The starting design was an antibody Fv modelled against an ABM domain-containing protein from Thalassotalea.

Target sequence: MIHRVNQFYAADNQAQSLKEFFQELVDYINNSEGCMGCQLLQDEQDDSHFVILEQWQTKEAHQASLNQYPADKMQAAMPLFGKPPEGDYYTLIKE

Starting design: VH: QVQLQQSGAELVKPGASVKLSCKASGYTLTVSFMNWVRQRPEQGLEWIGWIFTANGNIQYNEKFKGKATLTTDTSSSTAYMQLSRLTSEDSAVYFCARLEWFRQLDYWGQGTLVTVSA VL: DIVMTQSPATLSVTPGDRVSLSCRASQSISSRLHWYQQKSHESPRLLIKYASESESGIPSRFSGSGSGSDFTLSINSVEPEDVGVYYCQNGNPDSLTFGAGTKLELK

Backbone model:
Amino acid sequence: MIHRVNQFYAADNQAQSLKEFFQELVDYINNSEGCMGCQLLQDEQDDSHFVILEQWQTKEAHQASLNQYPADKMQAAMPLFGKPPEGDYYTLIKE
Amino acid sequence: QVQLQQSGAELVKPGASVKLSCKASGYTLTVSFMNWVRQRPEQGLEWIGWIFTANGNIQYNEKFKGKATLTTDTSSSTAYMQLSRLTSEDSAVYFCARLEWFRQLDYWGQGTLVTVSA
Amino acid sequence: DIVMTQSPATLSVTPGDRVSLSCRASQSISSRLHWYQQKSHESPRLLIKYASESESGIPSRFSGSGSGSDFTLSINSVEPEDVGVYYCQNGNPDSLTFGAGTKLELK
Repeated sequence: MIHRVNQFYAADNQAQSLKEFFQELVDYINNSEGCMGCQLLQDEQDDSHFVILEQWQTKEAHQASLNQYPADKMQAAMPLFGKPPEGDYYTLIKE
Repeated sequence: QVQLQQSGAELVKPGASVKLSCKASGYTLTVSFMNWVRQRPEQGLEWIGWIFTANGNIQYNEKFKGKATLTTDTSSSTAYMQLSRLTSEDSAVYFCARLEWFRQLDYWGQGTLVTVSA
Repeated sequence: DIVMTQSPATLSVTPGDRVSLSCRASQSISSRLHWYQQKSHESPRLLIKYASESESGIPSRFSGSGSGSDFTLSINSVEPEDVGVYYCQNGNPDSLTFGAGTKLELK
């Protein structure tokens, strides 16, 4: 099991639209092969800041899900992002 | 195959402006943040800023606000940087570089030499 | 602003040496640090992203470590082709600043 932690930032006045996009994206991720869970979080102090916590059987499963996401849907969502996202893989040390 | 082709060398006088270009091919320009980096002689890399063509969002290094202006033309897949009020301190090589989604500069243009001389 | 401090400024080595290049951030940047190589008369090339993740196609002799404010690029057996300048970069999208670089040269 590997954890993926992604941080995203909405463009000005796009926080609600990005939230709606992420709610659909989370459904897609949860139905992806090798996904063990996915949680969407919004920063309490900054409505434009989102965190997506993902649990995958392998890094390869995460990459496959990313590669299979419809390119036209991702392209249509691009204007909703305000700056480059952050993300990396983590191993679980303690629960 | 991702390529970033930059415009040719510029020789300009102090006080002038110059507009540099960076043409992207092999990927969709609107899916990345185009960065600009200065390298003066005997000095390292200085980040100038990025522009996101999907919505026009821009972030500048504070040092370059008022000096650099970033724009894009999605129809030609080209990013631009205008440098204003040039001085000899602006003589440098200027690179464009693609920022992949998770903040790394994976593809770089070949650089454009700007020489400011009286 | 976050200042990235690299040391040493110049490192003279013999092929086969194991070397370490240091990068220190003035504030914690977590693992948001990237390393670049620039050979003479070339554009920079991404080596390591997020402190320790190797970019595709980079020789396995390059590795990165560290988090918070102290980071290291290691080359476990230097080759003549590794001559060049190595830059670390703060990965915060609000200020993607570089260190001053470490020049790697052969004795």

All structures and binding effects described here were computed, and none was measured. Residues are numbered sequentially along each chain, not by an antibody scheme.

The heavy chain covered the target's stretch from Gln75 to Gly87, where a helix runs through a loop into a strand, largely with aromatic side chains. Light-chain Asp94 and Arg32 formed salt bridges with target Lys83 and Glu86, respectively. This design was the first template, meaning the best so far, against which each step was compared.

## Step 1

Leucines went in place of heavy-chain Phe33 (against target Lys83 and Pro84) and Phe52 (against target Met78 and Phe81), with tyrosine in place of light-chain Asp94, the partner of Lys83. These mutations were predicted to diminish binding greatly. No reliable pose emerged, so the lost charge pair is only one possible cause.

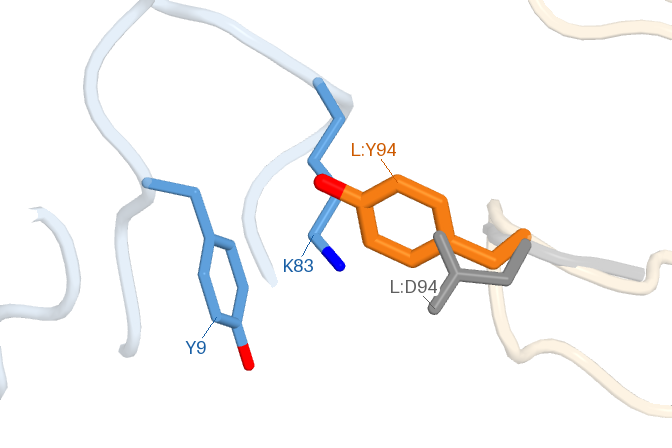
Tyrosine (orange) in place of light-chain Asp94 (gray), overlaid on the earlier pose, near target Tyr9 and Lys83 (blue). The close-ups each come from a single predicted structure, whose polar contacts are dashed; a bond that most other predictions lack is treated as absent in the text.

## Step 2

The heavy chain took serine in place of Thr30, which hydrogen-bonded to target Gln75, and glutamine in place of Arg103, which had no steady contact. Predicted binding was essentially unchanged, and the template stayed. Ser30 only grazed target Gln75 and Met78, suggesting that the hydrogen bond mattered little.

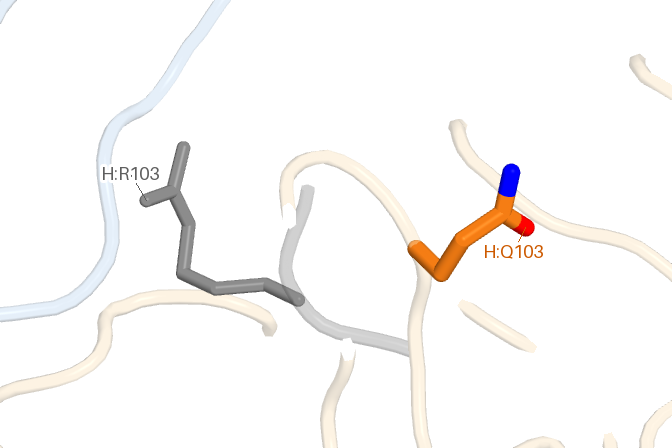
Glutamine in place of heavy-chain Arg103, with the old binder overlaid on the new pose.

## Step 3

Glutamate went in place of heavy-chain Trp50, which lay against target Lys83 and Pro84, and asparagine in place of light-chain Tyr50, which rested on target Asp88. Binding was predicted to diminish sharply. The complex could not be modelled with confidence; smaller polar groups may have been poor substitutes for broad rings.

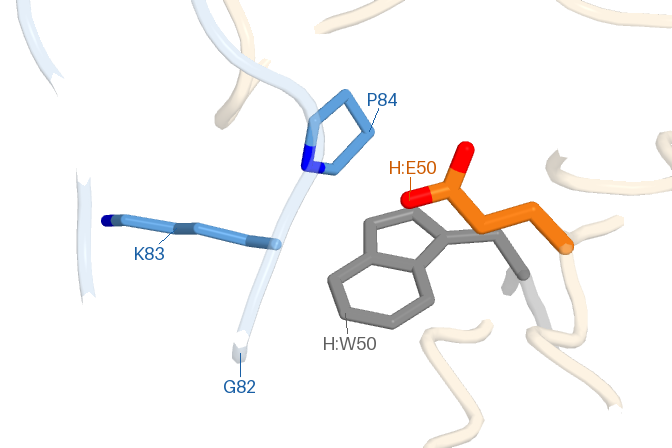
Glutamate in place of heavy-chain Trp50, near target Gly82, Lys83 and Pro84.

## Step 4

This step put glycine in place of heavy-chain Ala54, which touched target Met78 and Pro79, and lysine in place of light-chain Tyr50, beside target Asp88. The pair was predicted to diminish binding greatly. The pose was too uncertain for contacts to explain why.

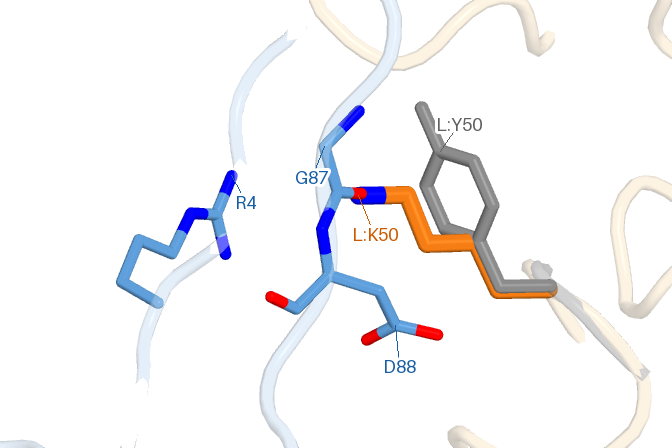
Lysine in place of light-chain Tyr50, overlaid on the earlier pose, near target Arg4, Gly87 and Asp88.

## Step 5

Asparagine went in place of heavy-chain Phe52, which leaned on target Met78 and Phe81, and glutamate in place of light-chain Asp94, paired with target Lys83. Together they were predicted to boost binding greatly, and this became the template.

Asn52 hydrogen-bonded to the backbone of Met78 and Phe81, while Glu94 kept the salt bridge. Heavy-chain Thr28, Phe33 and Phe102 also gained contacts. A small amide probably suited this exposed backbone better than a ring, though neither mutation was tested alone.

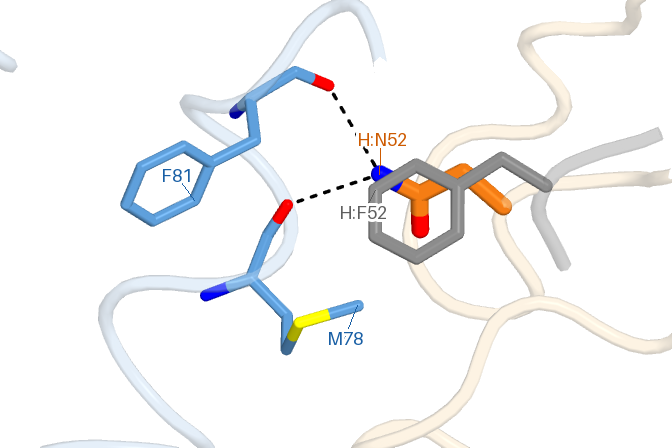
Asparagine in place of heavy-chain Phe52, near target Met78 and Phe81.

## Step 6

Tyrosine went in place of heavy-chain Trp101, nestled among target Met74, Met78, Phe81 and Pro85, and leucine in place of light-chain Arg32, then bridged to target Glu86 and Asp88. The combination was predicted to diminish binding. Tyr101 exchanged Met78 and Phe81 for target Phe8 and Leu66, and Leu32 could not pair with the acids. Either change could have been responsible.

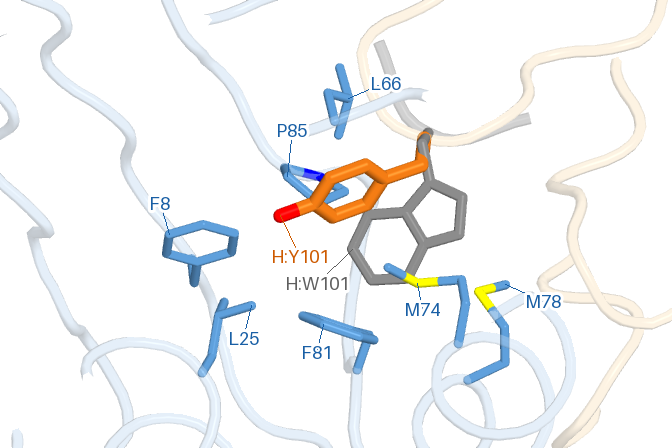
Tyrosine in place of heavy-chain Trp101, near target Phe8, Leu66, Met74, Met78, Phe81 and Pro85.

## Step 7

Valines went in place of heavy-chain Leu99, on target Pro84, and light-chain Pro93, on target Pro84 and Glu86. Predicted binding held about level, and neither was kept. Val99 lost its contact while Val93 added a backbone hydrogen bond to Glu86, so the effects may have cancelled.

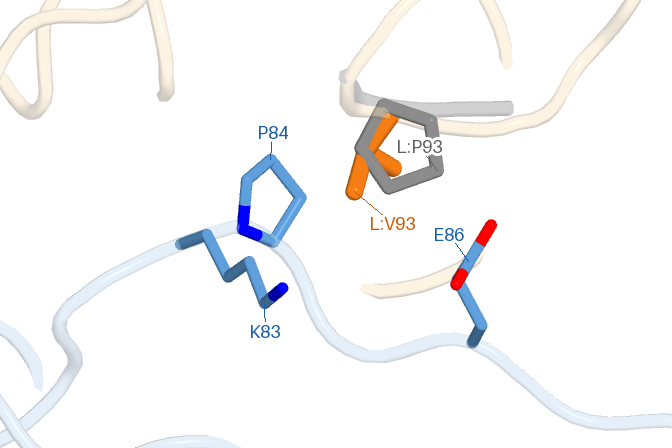
Valine in place of light-chain Pro93, near target Lys83, Pro84 and Glu86.

## Step 8

The mutations were isoleucine in place of heavy-chain Asn57, hydrogen-bonded to the backbone of target Gly82, and aspartate in place of light-chain Ser52, which had no stable partner. They were predicted to boost binding and entered the template. Ile57 settled against target Ala11 and Gly82, and Asp52 just reached target Lys59. Nonpolar contact, charge attraction or both may have outweighed a lost bridge between light-chain Arg32 and target Asp88.

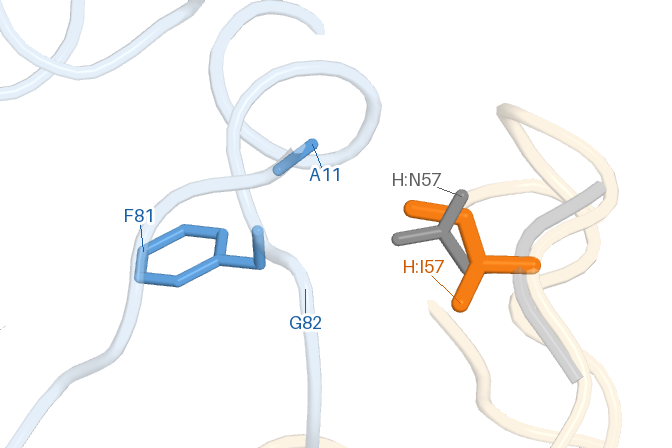
Isoleucine in place of heavy-chain Asn57, near target Ala11, Phe81 and Gly82.

## Step 9

Isoleucine went in place of heavy-chain Asn52, bonded to the backbone of target Met78 and Phe81, and serine in place of light-chain Glu53, which skimmed target Gln63 and Tyr89. Binding was predicted to diminish steeply. Ile52 lay against target Gly82 and Lys83 instead, and its inability to form side-chain hydrogen bonds was the likely cost.

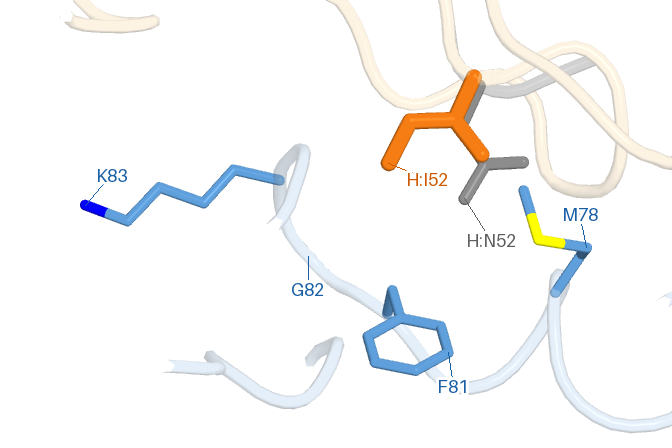
Isoleucine in place of heavy-chain Asn52, near target Met78, Phe81, Gly82 and Lys83.

## Step 10

The heavy chain took leucine in place of Ile57, on target Ala11 and Gly82, and valine in place of Leu99, on target Pro84. This was predicted to diminish binding. Leu57 kept the same partners, but Val99 again lost Pro84, now without possible compensation from light-chain Val93. Leucine's different branching may also have mattered.

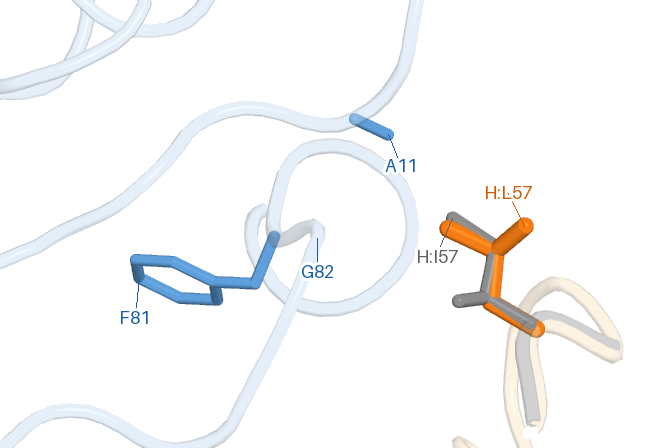
Leucine in place of heavy-chain Ile57, near target Ala11, Phe81 and Gly82.

## Step 11

Glutamine went in place of heavy-chain Ser32 and valine in place of light-chain Ser30; the serines had brushed target Met78 and Asp88, respectively. The pair was predicted to diminish binding. Gln32 still only brushed Met78, Val30 had no steady partner, and contacts elsewhere were both gained and lost, leaving no clear explanation.

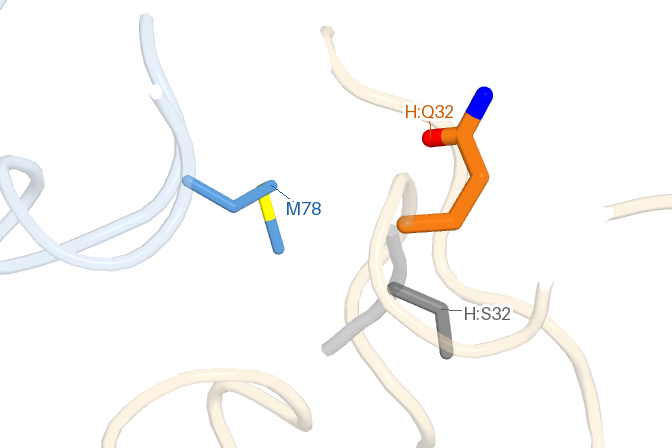
Glutamine in place of heavy-chain Ser32, near target Met78.

## Step 12

Serine went in place of heavy-chain Ile57 (on target Ala11 and Gly82), isoleucine in place of heavy-chain Leu99 (on target Pro84), and glutamate in place of light-chain Ser31 (hydrogen-bonded to target Asp88). Binding was predicted to diminish. Ile99 held Pro84, but Ser57 lost Ala11, and Glu31 gave up the hydrogen bond while bringing negative charge near Asp88. Both were plausible costs.

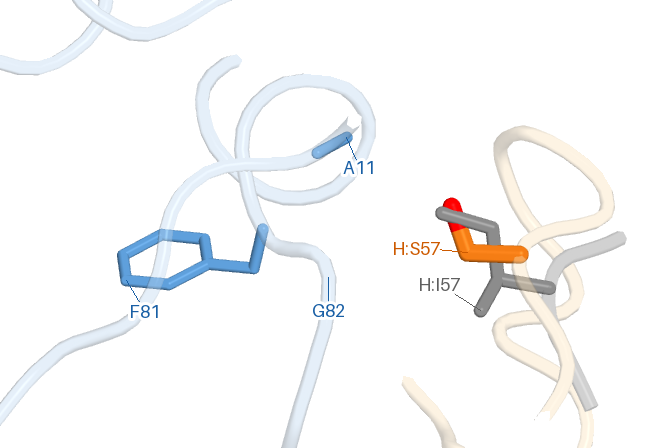
Serine in place of heavy-chain Ile57, near target Ala11, Phe81 and Gly82.

## Step 13

Isoleucine in place of heavy-chain Asn52, the backbone partner of target Met78 and Phe81, came with leucine in place of light-chain Tyr50, which by then only grazed target Gly87 and Asp88. They were predicted to diminish binding greatly. Leu50 stayed peripheral, and Ile52 shifted to target Gly82 and Lys83 as in step 9, again implicating the lost hydrogen bonds.

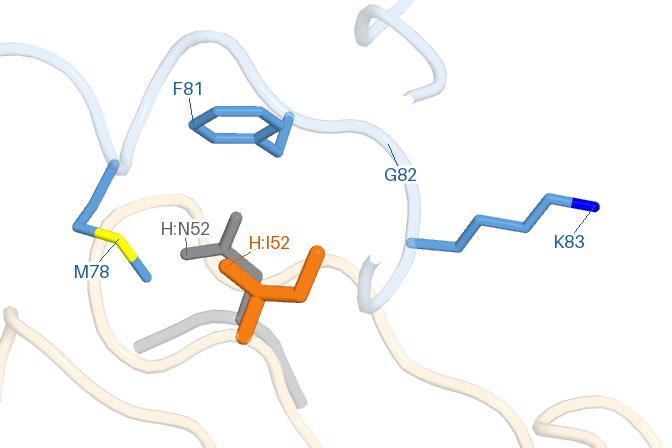
Isoleucine in place of heavy-chain Asn52, beside target Met78, Phe81, Gly82 and Lys83.

## Step 14

The heavy chain took serine in place of Trp101 (against target Phe21, Met74, Phe81 and Pro85) and leucine in place of Phe102 (against target Asn6, Phe8, Leu66 and Pro85 through Gly87). Methionine went in place of light-chain Glu53, which skimmed target Gln63 and Tyr89. The set was predicted to diminish binding. Ser101 hardly reached Pro85 and Leu102 kept only Leu66, losses that probably outweighed Met53's closer fit against target Lys59, Gln63 and Tyr89.

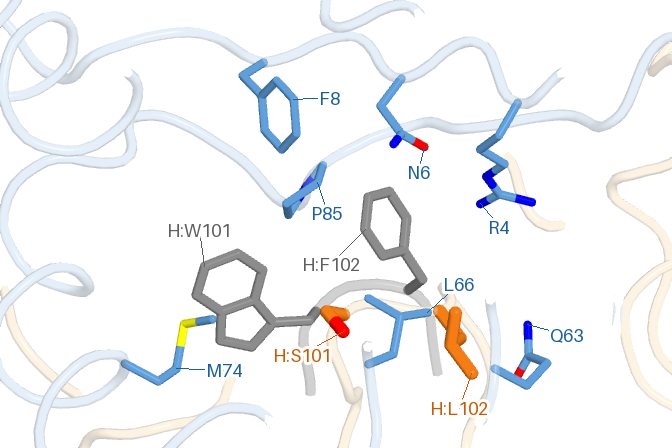
Serine and leucine in place of heavy-chain Trp101 and Phe102, near target Asn6, Phe8, Leu66, Met74 and Pro85.

## Step 15

The heavy chain received lysine in place of Ile57, on target Ala11 and Gly82, plus phenylalanine in place of Trp101 and aspartate in place of Phe102, the rings around target Pro85. Binding was predicted to diminish. Phe101 stayed in the hydrophobic patch, Lys57 made only glancing contact, and Asp102 traded its packing for a salt bridge with target Arg4. That bridge apparently could not repay the lost nonpolar contact.

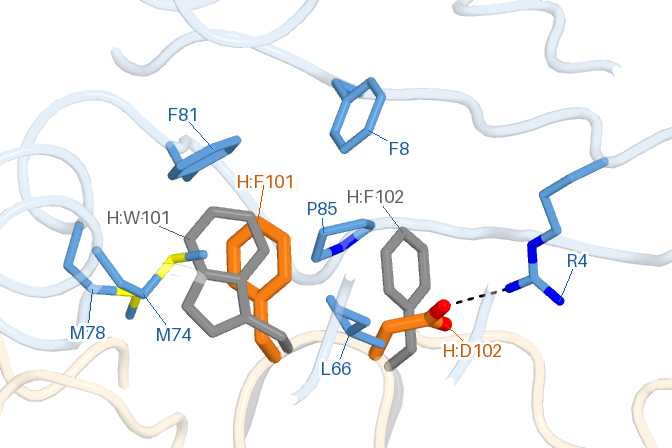
Phenylalanine and aspartate in place of heavy-chain Trp101 and Phe102, near target Arg4, Met74, Phe81 and Pro85.

## Step 16

Proline went in place of heavy-chain Trp50, against target Lys83 and Pro84, and aspartate in place of heavy-chain Glu100, lightly touching target Met74. These were predicted to diminish binding. Pro50 reached only Pro84, and Asp100 had no steady contact. Removing the ring alongside Lys83 may have been the main cost.

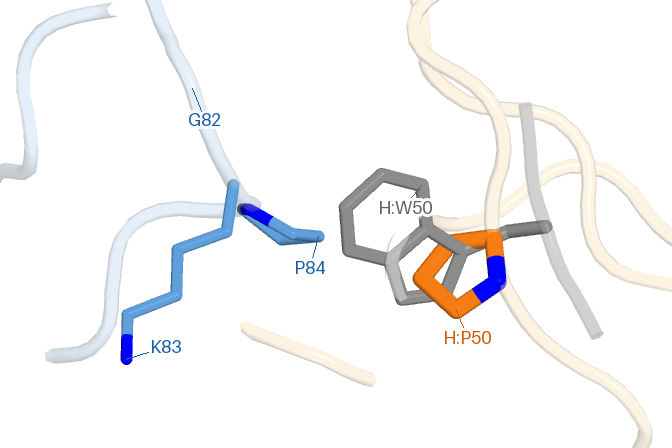
Proline in place of heavy-chain Trp50, near target Gly82, Lys83 and Pro84.

## Step 17

Threonine went in place of heavy-chain Val31, on target Gln75. The light chain took asparagine in place of Ser30, which brushed target Asp88, and isoleucine in place of Glu53, which skimmed target Gln63 and Tyr89. The three were predicted to boost binding and were kept.

Thr31 added target Met74, Asn30 hydrogen-bonded to Asp88, and Ile53 fitted against target Lys59, Gln63 and Tyr89. Heavy-chain Trp101 also gained target Tyr69, Ala77 and Met78. Firmer contact at the edges probably helped, though no single mutation can be credited.

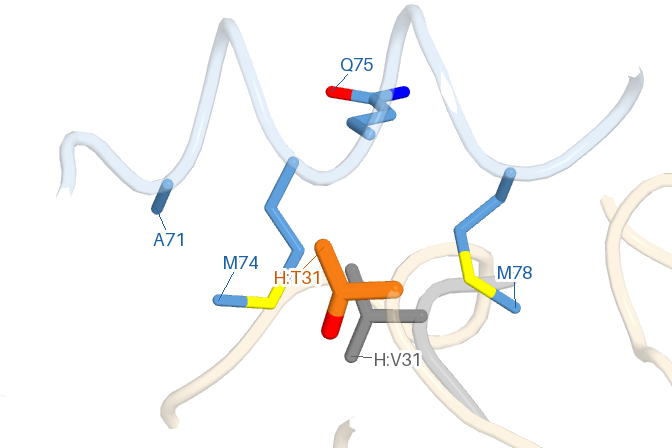
Threonine in place of heavy-chain Val31, near target Ala71, Met74, Gln75 and Met78.

## The final design and what the predictions favored

Step 17 gave the best design, with a confidently modelled interface and far better predicted binding than the start. It carried heavy-chain Thr31, Asn52 and Ile57, and light-chain Asn30, Asp52, Ile53 and Glu94.

Final design: VH: QVQLQQSGAELVKPGASVKLSCKASGYTLTTSFMNWVRQRPEQGLEWIGWINTANGIIQYNEKFKGKATLTTDTSSSTAYMQLSRLTSEDSAVYFCARLEWFRQLDYWGQGTLVTVSA VL: DIVMTQSPATLSVTPGDRVSLSCRASQSINSRLHWYQQKSHESPRLLIKYADISESGIPSRFSGSGSGSDFTLSINSVEPEDVGVYYCQNGNPESLTFGAGTKLELK

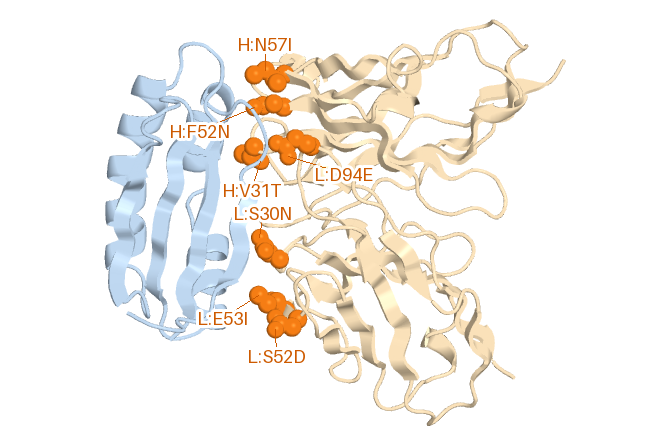
The final complex, with the target pale blue, the binder pale orange and side chains that differ from the start as orange spheres.

Although mutations were always tested in groups, the predictions consistently favored an aromatic heavy-chain core: Trp101 among target Met74, Met78 and Phe81, Phe102 against target Phe8, Leu66 and Pro85, and Phe33 and Trp50 over target Lys83 and Pro84. Beside it, they favored a small hydrogen-bonding amide at heavy-chain 52 for the target's backbone, and isoleucine at heavy-chain 57 for target Ala11.

On the light chain, they favored an acid at 94 for target Lys83, arginine at 32 for target Glu86 and Asp88, and neutral hydrogen-bonding groups at 30 and 31 for Asp88. An acid at 52 and a nonpolar side chain at 53 appeared to suit the area around target Lys59.

The predictions argued against shrinking the core rings, putting isoleucine at heavy-chain 52, removing the charged partners of target Lys83 and Glu86, or adding an acid beside target Asp88. Every variant that replaced light-chain Tyr50 also fared poorly in the modelling.